The target is the cytotoxic translational repressor of a toxin-antitoxin stability system from Hyphomicrobiales.

Target sequence: MSVELSLTSTFEKSIKKLPPDRQKGVKSKLSLFLQNPKTNSLRYRVLEPFDDIFIINGKGGDRIILKRISDKEYEVLDVGPHDNVYRRWNRRSLAPA

Starting antibody Fv, numbered sequentially along each chain: VH: EVQLVQSGAEVKKPGASVKVSCKASGYTFTSVPIHWVRQAPGQGLEWMGRIYIWLGLPNYAQKFQGRVTMTRDTSISTAYMELSRLRSDDTAVYYCARRRMDYWGQGTLVTVSS VL: QSVLTQPPSVSEAPRQRVTISCSGSSSNIGYDDVHWYQQLPGKAPKLLIYYNNKRSAGVSDRFSGSKSGTSASLAISGLQSEDEADYYCAAWDKKTEENVFGGGTKLTVL

Modelled complex:
Amino acid sequence: MSVELSLTSTFEKSIKKLPPDRQKGVKSKLSLFLQNPKTNSLRYRVLEPFDDIFIINGKGGDRIILKRISDKEYEVLDVGPHDNVYRRWNRRSLAPA
Amino acid sequence: EVQLVQSGAEVKKPGASVKVSCKASGYTFTSVPIHWVRQAPGQGLEWMGRIYIWLGLPNYAQKFQGRVTMTRDTSISTAYMELSRLRSDDTAVYYCARRRMDYWGQGTLVTVSS
Amino acid sequence: QSVLTQPPSVSEAPRQRVTISCSGSSSNIGYDDVHWYQQLPGKAPKLLIYYNNKRSAGVSDRFSGSKSGTSASLAISGLQSEDEADYYCAAWDKKTEENVFGGGTKLTVL
Repeated sequence: MSVELSLTSTFEKSIKKLPPDRQKGVKSKLSLFLQNPKTNSLRYRVLEPFDDIFIINGKGGDRIILKRISDKEYEVLDVGPHDNVYRRWNRRSLAPA
Repeated sequence: EVQLVQSGAEVKKPGASVKVSCKASGYTFTSVPIHWVRQAPGQGLEWMGRIYIWLGLPNYAQKFQGRVTMTRDTSISTAYMELSRLRSDDTAVYYCARRRMDYWGQGTLVTVSS
Repeated sequence: QSVLTQPPSVSEAPRQRVTISCSGSSSNIGYDDVHWYQQLPGKAPKLLIYYNNKRSAGVSDRFSGSKSGTSASLAISGLQSEDEADYYCAAWDKKTEENVFGGGTKLTVL
């Protein structure tokens, strides 16, 4: 499966906060994603309740958030430790009070 | 505005190497890939490969595998394409283009002659 | 030979409509999306149409693209002298894992 990626400013800010070894891990996972998004180690899955936001695993507890723009094009929206990423991207926590 | 500005024309002998540069401005250089495409005189477009800038991950067309190297220097927002063991049929205009080839550089003429 | 096949040239009178065909295979046009580029004489190529039928920013609605099976078509209506250019189709080929271009079509507006 042929896919294309682009990186958002949010992702670029978040990746700089990670130590170099975890940045290298993210590069490795995104390289696998470009080859095959469904590679088992990525654990490619939708972020409920969205229908166009997806998660793949980084190394350790890191998560990478992607938006599907089309069948073959994704934006890499964000990265970080599981709890931080889910807090930032949980639709229920972002909804107006 | 997005701009891709390439290095100047080059004349090379067979067997030499050439390295063409492509300086990007007007967008976040690391966010999208750079493609390299060449065009021989009077001929069509030929895709050589692309590099995802932040990843540093190139993908080369099979025809150029082993002779082409695509790199970048993010500190100066510049991508590079190096083609080695040049032959006369490598004479072409070499273009860089970003993302899904939505913006193109002005082209760099490389002439290979003995 | 180019992987995607285009007619070498087409011509048509001003204000008329022309189509440019692009024929591929199941590993490229039959698998992935088609993009179209315009190259004016002496200029770098310019993206016209991406993902089969979406116009790039600033491209006139006189240009339209379509895809069916392993073939694609670029249509240009209301032909103007400024449309004289070479036109290239492109697609990803999953078998060779590279982008492939058509051989190009020279459009002449008579």

All structures and binding effects described here are predicted by computation, not measured in the laboratory.

## Mutant 1

With VH Tyr52→Leu and Trp54→Ile applied, predicted binding is greatly reduced. In the starting design, these CDR-H2 rings cover a largely hydrophobic patch. VH Tyr52 contacts target Leu5 and Leu34 and hydrogen-bonds to the Leu5 backbone, while VH Trp54 lies against target Leu7, Phe11, Ile15, Val26 and Lys27. The mutant cannot be placed reliably, perhaps because smaller aliphatic side chains underfill this patch.

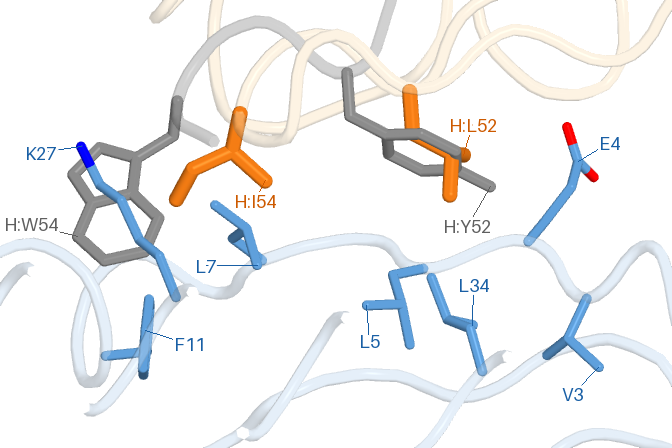
VH Tyr52→Leu and Trp54→Ile near target Leu5, Leu7, Phe11 and Leu34, with old side chains gray, new ones orange and target residues blue. These views use one predicted model apiece and draw its polar contacts as dashes; only those that persist from model to model count as bonds in the text.

## Mutant 2

Introduced into the starting design, VH Thr30→Asp and Leu57→Phe are a major setback for predicted binding. VH Thr30 hydrogen-bonds to target Glu12, and VH Leu57 rests on target Ser31. An aspartate could repel Glu12, but with no dependable model of the complex, the cause is uncertain.

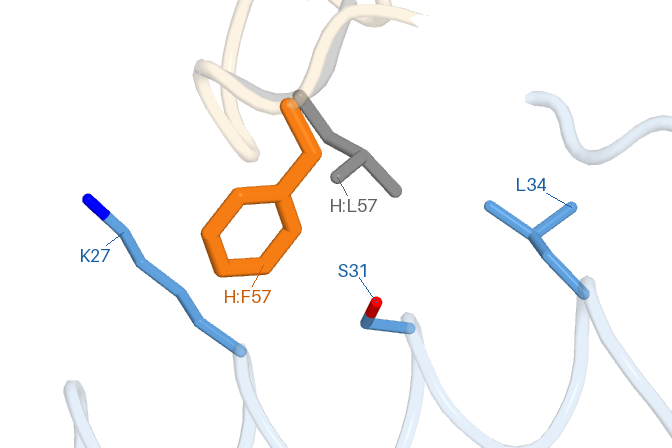
VH Leu57→Phe with target Lys27, Ser31 and Leu34.

## Mutant 3

VH Ser31→Gln and Leu57→Thr leave predicted affinity about as it is. VH Gln31 keeps the backbone hydrogen bond to target Leu7 and adds bonds to Ser9 and Glu12. However, VH Thr57 only grazes target Ser31, and both the VH Tyr52 hydrogen bond and the salt bridge from VL Asp32 to target Lys72 disappear. Gains and losses may cancel, and the starting design remains the current lead.

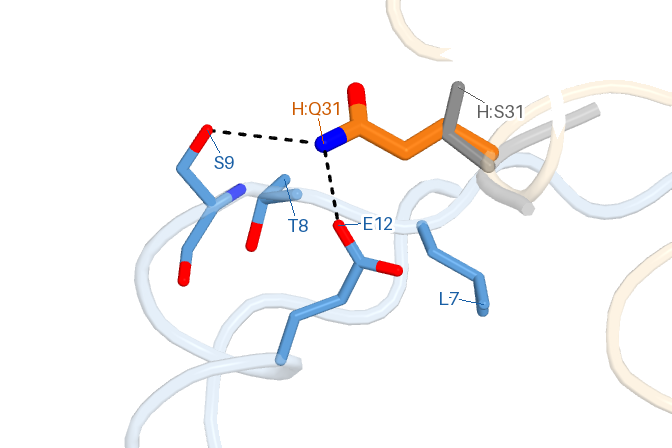
VH Ser31→Gln with target Leu7, Ser9 and Glu12.

## Mutant 4

Following VH Tyr52→Arg, VL Tyr31→Arg and VL Tyr51→His, the modelled complex shows impaired binding. VH Arg52 hydrogen-bonds to the target Val3 backbone but leaves Leu5, a nonpolar neighbor probably ill suited to its charge. VL His51 keeps the hydrogen bond to target Glu73 without the tyrosine's packing, and VL Arg31 makes little contact.

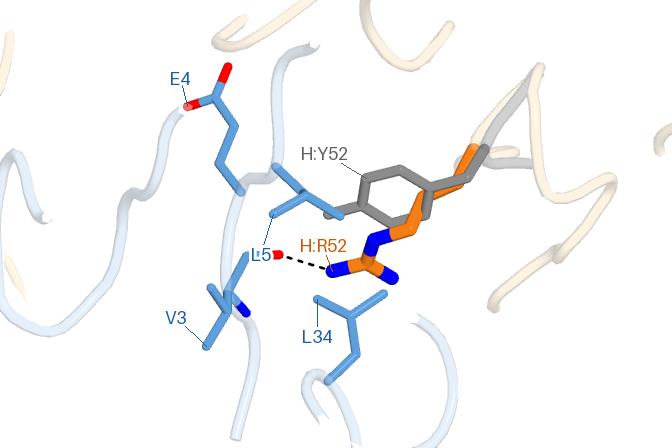
VH Tyr52→Arg with target Val3, Leu5 and Leu34.

## Mutant 5

Swapping in VL Tyr31→Asp and Asp33→Arg is expected to give a stronger binder. In CDR-L1, VL Tyr31 only brushes the target, whereas Asp31 forms a salt bridge and a backbone hydrogen bond with target Lys72. VL position 33 goes from no steady contact to a marginal one with target Asp71. Charge pairing plausibly contributes, and this mutant becomes the current lead.

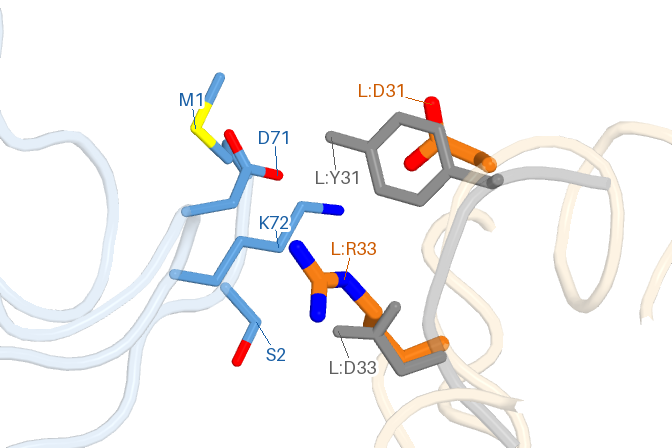
VL Tyr31→Asp and Asp33→Arg with target Asp71 and Lys72.

## Mutant 6

Carrying VH Trp54→Tyr and Leu57→Tyr, the modelled complex appears less stable than the current lead. VH Tyr54 retains the tryptophan's packing partners except target Val26, while VH position 57 moves from target Ser31 to Leu34. These modest changes do not clearly explain the decline.

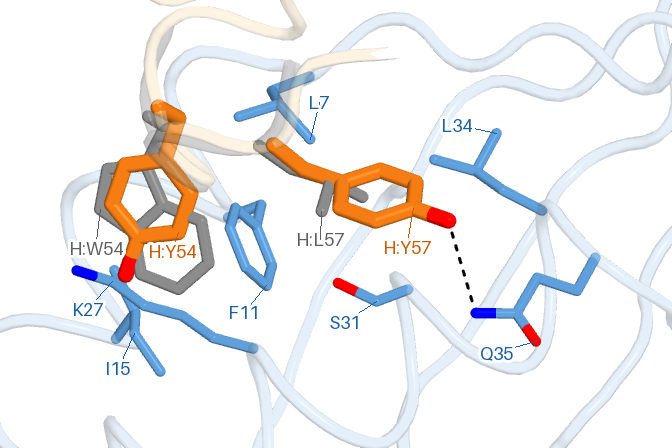
VH Trp54→Tyr and Leu57→Tyr with target Leu7, Phe11, Ser31 and Leu34.

## Mutant 7

With VH Tyr52→Phe and Trp54→Phe applied, predicted binding is enhanced. VH Phe52 gives up the hydrogen bond to target Leu5 but adds Leu7 to its packing against Leu5 and Leu34. VH Phe54 keeps target Leu7, Phe11 and Lys27, losing Ile15 and Val26. VH Pro33, His35 and Arg50 now engage target Glu4, although VH Thr30 releases Glu12. Two compact, nonpolar rings may seat better together, and both enter the current lead.

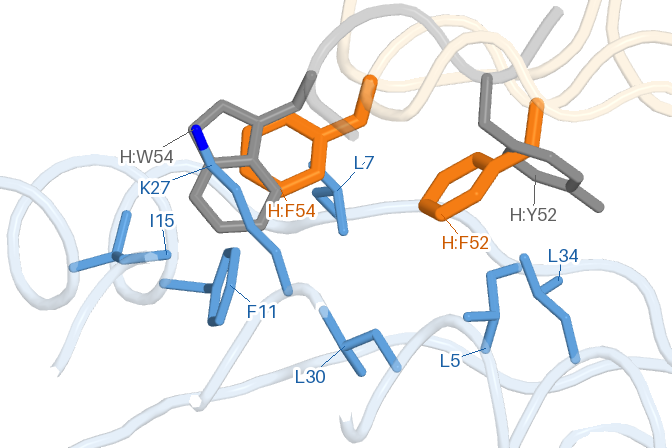
VH Tyr52→Phe and Trp54→Phe with target Leu5, Leu7, Phe11 and Leu34.

## Mutant 8

Introduced together, VH Ser31→Asp, Phe52→Trp and Leu55→Phe are a severe setback for predicted binding. VH Asp31 keeps the backbone bond to target Leu7 but brings a negative charge close to Glu12. VH Trp52 retains its predecessor's partners, while VH Phe55 trades target Ser31 for Phe11 and Ile15. The binder shifts, and the three new contacts with target Glu4 are lost. Repulsion and added bulk are both possible causes.

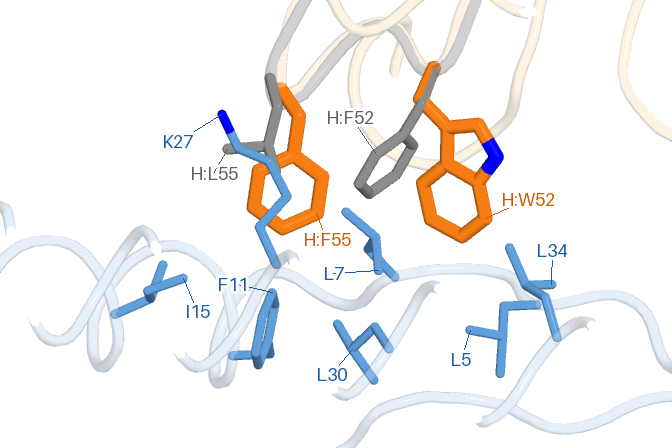
VH Phe52→Trp and Leu55→Phe with target Leu5, Phe11, Ile15 and Leu34, the old binder overlaid on the new pose.

## Mutant 9

VH Thr28→Ser, VL Arg33→Ile and VL Lys95→Ser improve predicted affinity. VH Ser28 hydrogen-bonds to target Glu12, which the threonine scarcely reaches. VH Thr30 regains its bond to Glu12, and VH Arg50 gains one to the target Val3 backbone. Neither new VL residue makes steady contact, so their contribution is unclear. All three substitutions join the current lead.

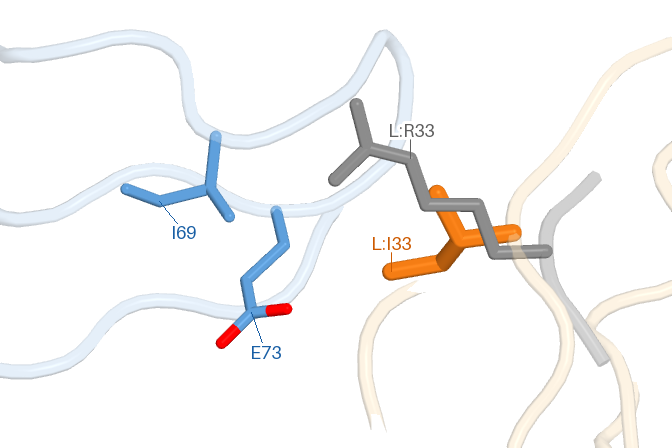
VL Arg33→Ile with target Ile69 and Glu73.

## Mutant 10

Following VH Ser31→Asn and VL Asp31→Gln, the modelled complex shows improved binding. VH Asn31 preserves the backbone bond to target Leu7 and both contacts and hydrogen-bonds to Glu12, while VH Thr30 lets go. A neutral amide can donate to this carboxylate without the repulsion expected of aspartate. VL Gln31 forfeits the salt bridge to target Lys72, which is evidently dispensable here. VH Pro33, Arg50 and Phe54 add contacts with target Ser6, Met1 and Leu30, respectively. This mutant becomes the current lead.

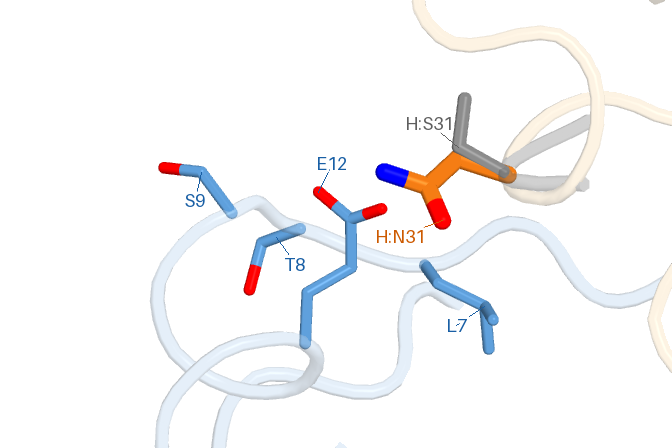
VH Ser31→Asn with target Leu7 and Glu12.

## Mutant 11

Swapping in VH Phe52→Leu and Leu55→Met is expected to give a much weaker binder. VH Leu52 keeps target Leu34 and touches Glu4 but loses Leu5 and Leu7, and the salt bridge from VH Arg50 to Glu4 breaks. VH Met55 adds target Leu30 and Leu34, which apparently cannot compensate.

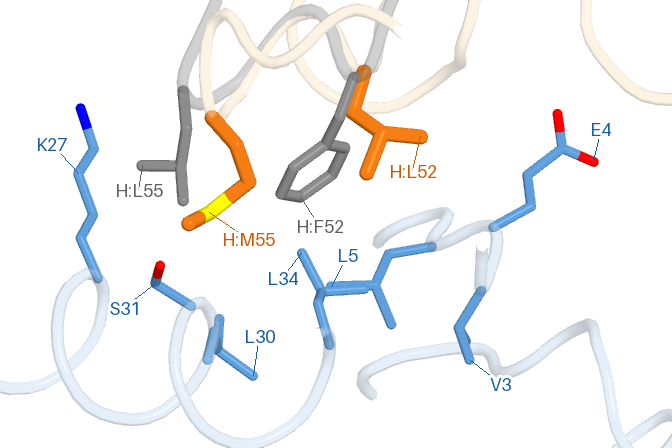
VH Phe52→Leu and Leu55→Met with target Leu5, Leu30 and Leu34.

## Mutant 12

Carrying VH Asn31→Ser and Pro58→Glu, the modelled complex appears less stable than the current lead. VH Ser31 keeps target Leu7 but loses Glu12, and VH Arg50 loosens its hold on target Val3 and Glu4. VH Thr30 rebinds Glu12, seemingly without making up the difference. VH position 58 only skims target Met1 in either form.

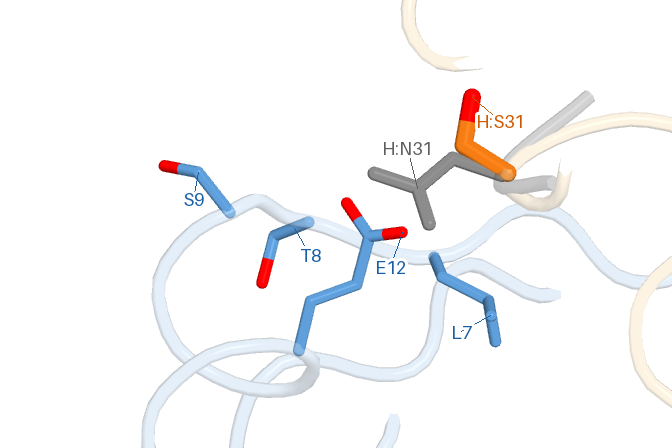
VH Asn31→Ser with target Leu7 and Glu12.

## Mutant 13

With VH Asn31→Ser, VL Ser56→Pro and VL Trp92→Tyr applied, predicted binding is reduced. VH Thr30 again takes over from position 31 at target Glu12. VL position 56 stays off the interface, and VL Tyr92 contacts target Lys72 as the tryptophan does. Two declines sharing this reversion suggest that VH Asn31 matters, though neither isolates it.

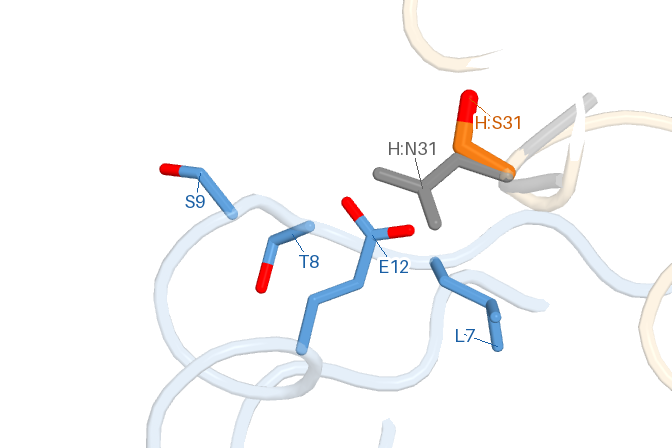
VH Asn31→Ser with target Leu7, Thr8, Ser9 and Glu12.

## Mutant 14

Introduced into the current lead, VH Phe54→Tyr and VL Ile33→Asp are roughly neutral for predicted binding. VH Tyr54 keeps target Leu7, Phe11 and Lys27 but loses Leu30. VL Ile33, which now rests on target Lys72, gives way to an aspartate that hardly reaches Ser70. Tyrosine thus seems tolerable at VH position 54 in this setting, but the current lead is retained.

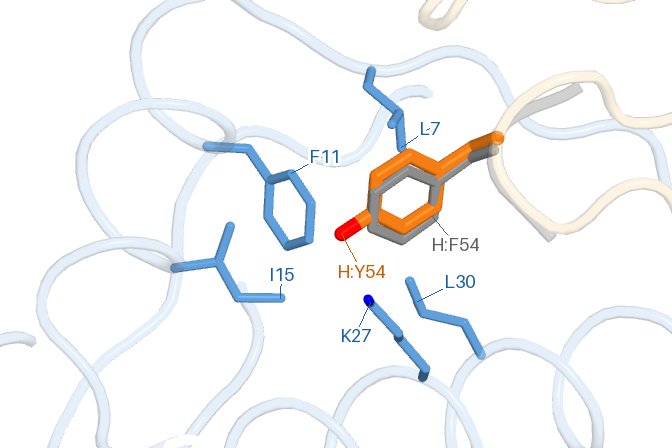
VH Phe54→Tyr with target Leu7, Phe11, Lys27 and Leu30.

## Mutant 15

VH Phe54→Val and Arg100→Ala sharply weaken predicted affinity. They remove both the ring covering target Leu7, Phe11, Lys27 and Leu30 and a CDR-H3 salt bridge to target Glu73. No reliable binding arrangement emerges, and either loss could be responsible.

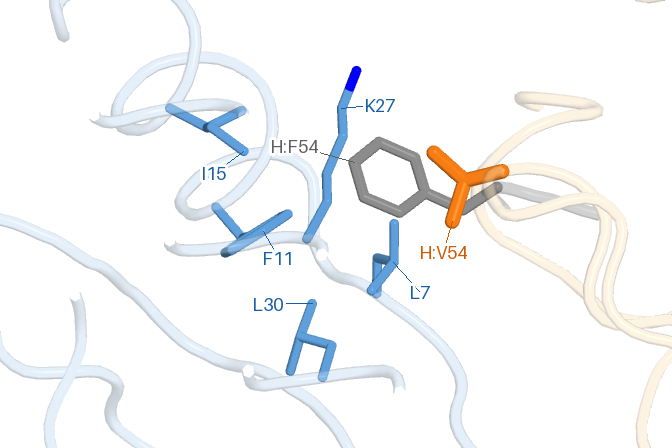
VH Phe54→Val with target Leu7, Phe11, Lys27 and Leu30, the mutant overlaid on the earlier design's pose.

## Mutant 16

Following VH Phe52→Leu and Pro58→Thr, the modelled complex shows severely impaired binding. VH Leu52 again holds target Leu34 but not Leu5 or Leu7, and VH Arg50 loses target Met1 and Glu4. VH Thr58 gives up only a faint contact with Met1. The recurring pattern suggests that leucine cannot span the surface the ring covers.

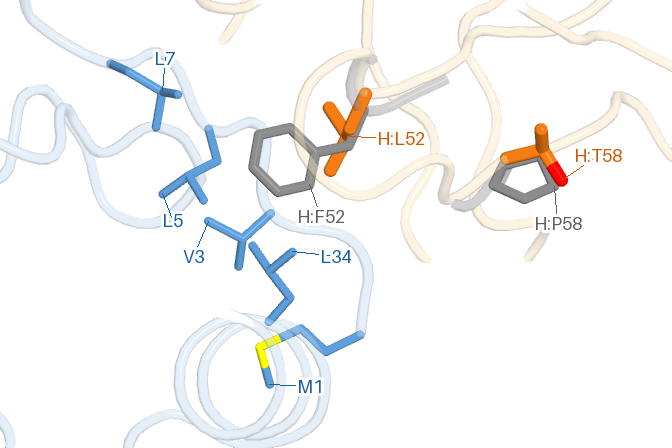
VH Phe52→Leu and Pro58→Thr with target Met1, Leu5, Leu7 and Leu34.

## Mutant 17

Swapping in VH Phe54→His and VL Glu97→Leu is expected to give a far weaker binder. VH His54 retains only target Leu7, losing Phe11, Lys27 and Leu30, while VL position 97 remains peripheral near target Met1 and Ser2. The imidazole is probably too small and polar for this patch.

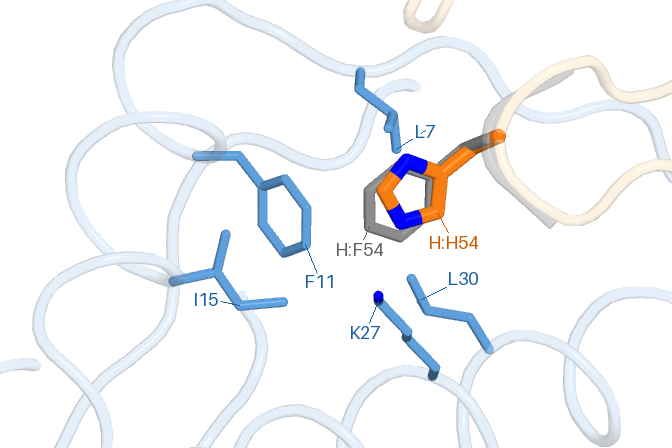
VH Phe54→His with target Leu7, Phe11, Lys27 and Leu30.

## Final design

Mutant 10 is the best design overall, with a confidently modelled interface and much stronger predicted binding than the start. It carries VH Thr28→Ser, Ser31→Asn, Tyr52→Phe and Trp54→Phe, with VL Tyr31→Gln, Asp33→Ile and Lys95→Ser.

Final sequence: VH: EVQLVQSGAEVKKPGASVKVSCKASGYSFTNVPIHWVRQAPGQGLEWMGRIFIFLGLPNYAQKFQGRVTMTRDTSISTAYMELSRLRSDDTAVYYCARRRMDYWGQGTLVTVSS VL: QSVLTQPPSVSEAPRQRVTISCSGSSSNIGQDIVHWYQQLPGKAPKLLIYYNNKRSAGVSDRFSGSKSGTSASLAISGLQSEDEADYYCAAWDKSTEENVFGGGTKLTVL

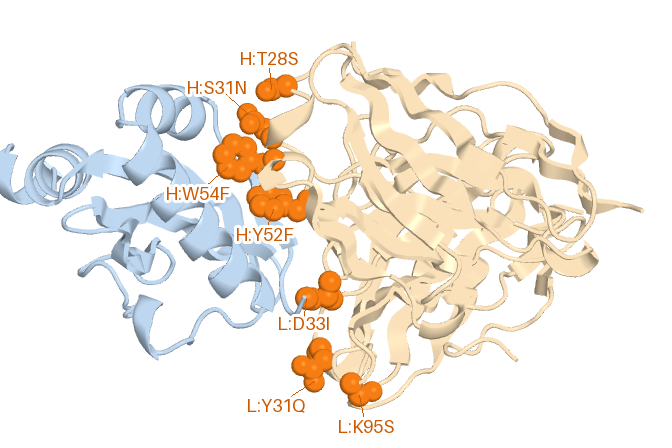
The final complex, with the target pale blue, the binder pale orange and side chains that differ from the start as orange spheres.

The predictions favor aromatic rings at VH 52 and 54 over the patch formed by target Leu5, Leu7, Phe11, Lys27, Leu30 and Leu34. Phenylalanine at both is preferred, with tyrosine tolerated at 54. They also favor neutral hydrogen-bond donors facing target Glu12, namely VH Ser28 and Asn31, with the backbone of 31 bonded to target Leu7.

The favored design keeps VH Arg50 against target Glu4, VH Arg99 against Glu73 and Glu75, and VH Arg100 against Glu73. VL Tyr51 also hydrogen-bonds to Glu73, while VL Ile33 and Trp92 cover target Lys72 without a salt bridge.

Because substitutions are always combined, individual effects remain inferences. Even so, the predictions argue against aspartate at VH 30 or 31, leucine or arginine at VH 52, aliphatic residues or histidine at VH 54, and enlarging VH 52 and 55 together.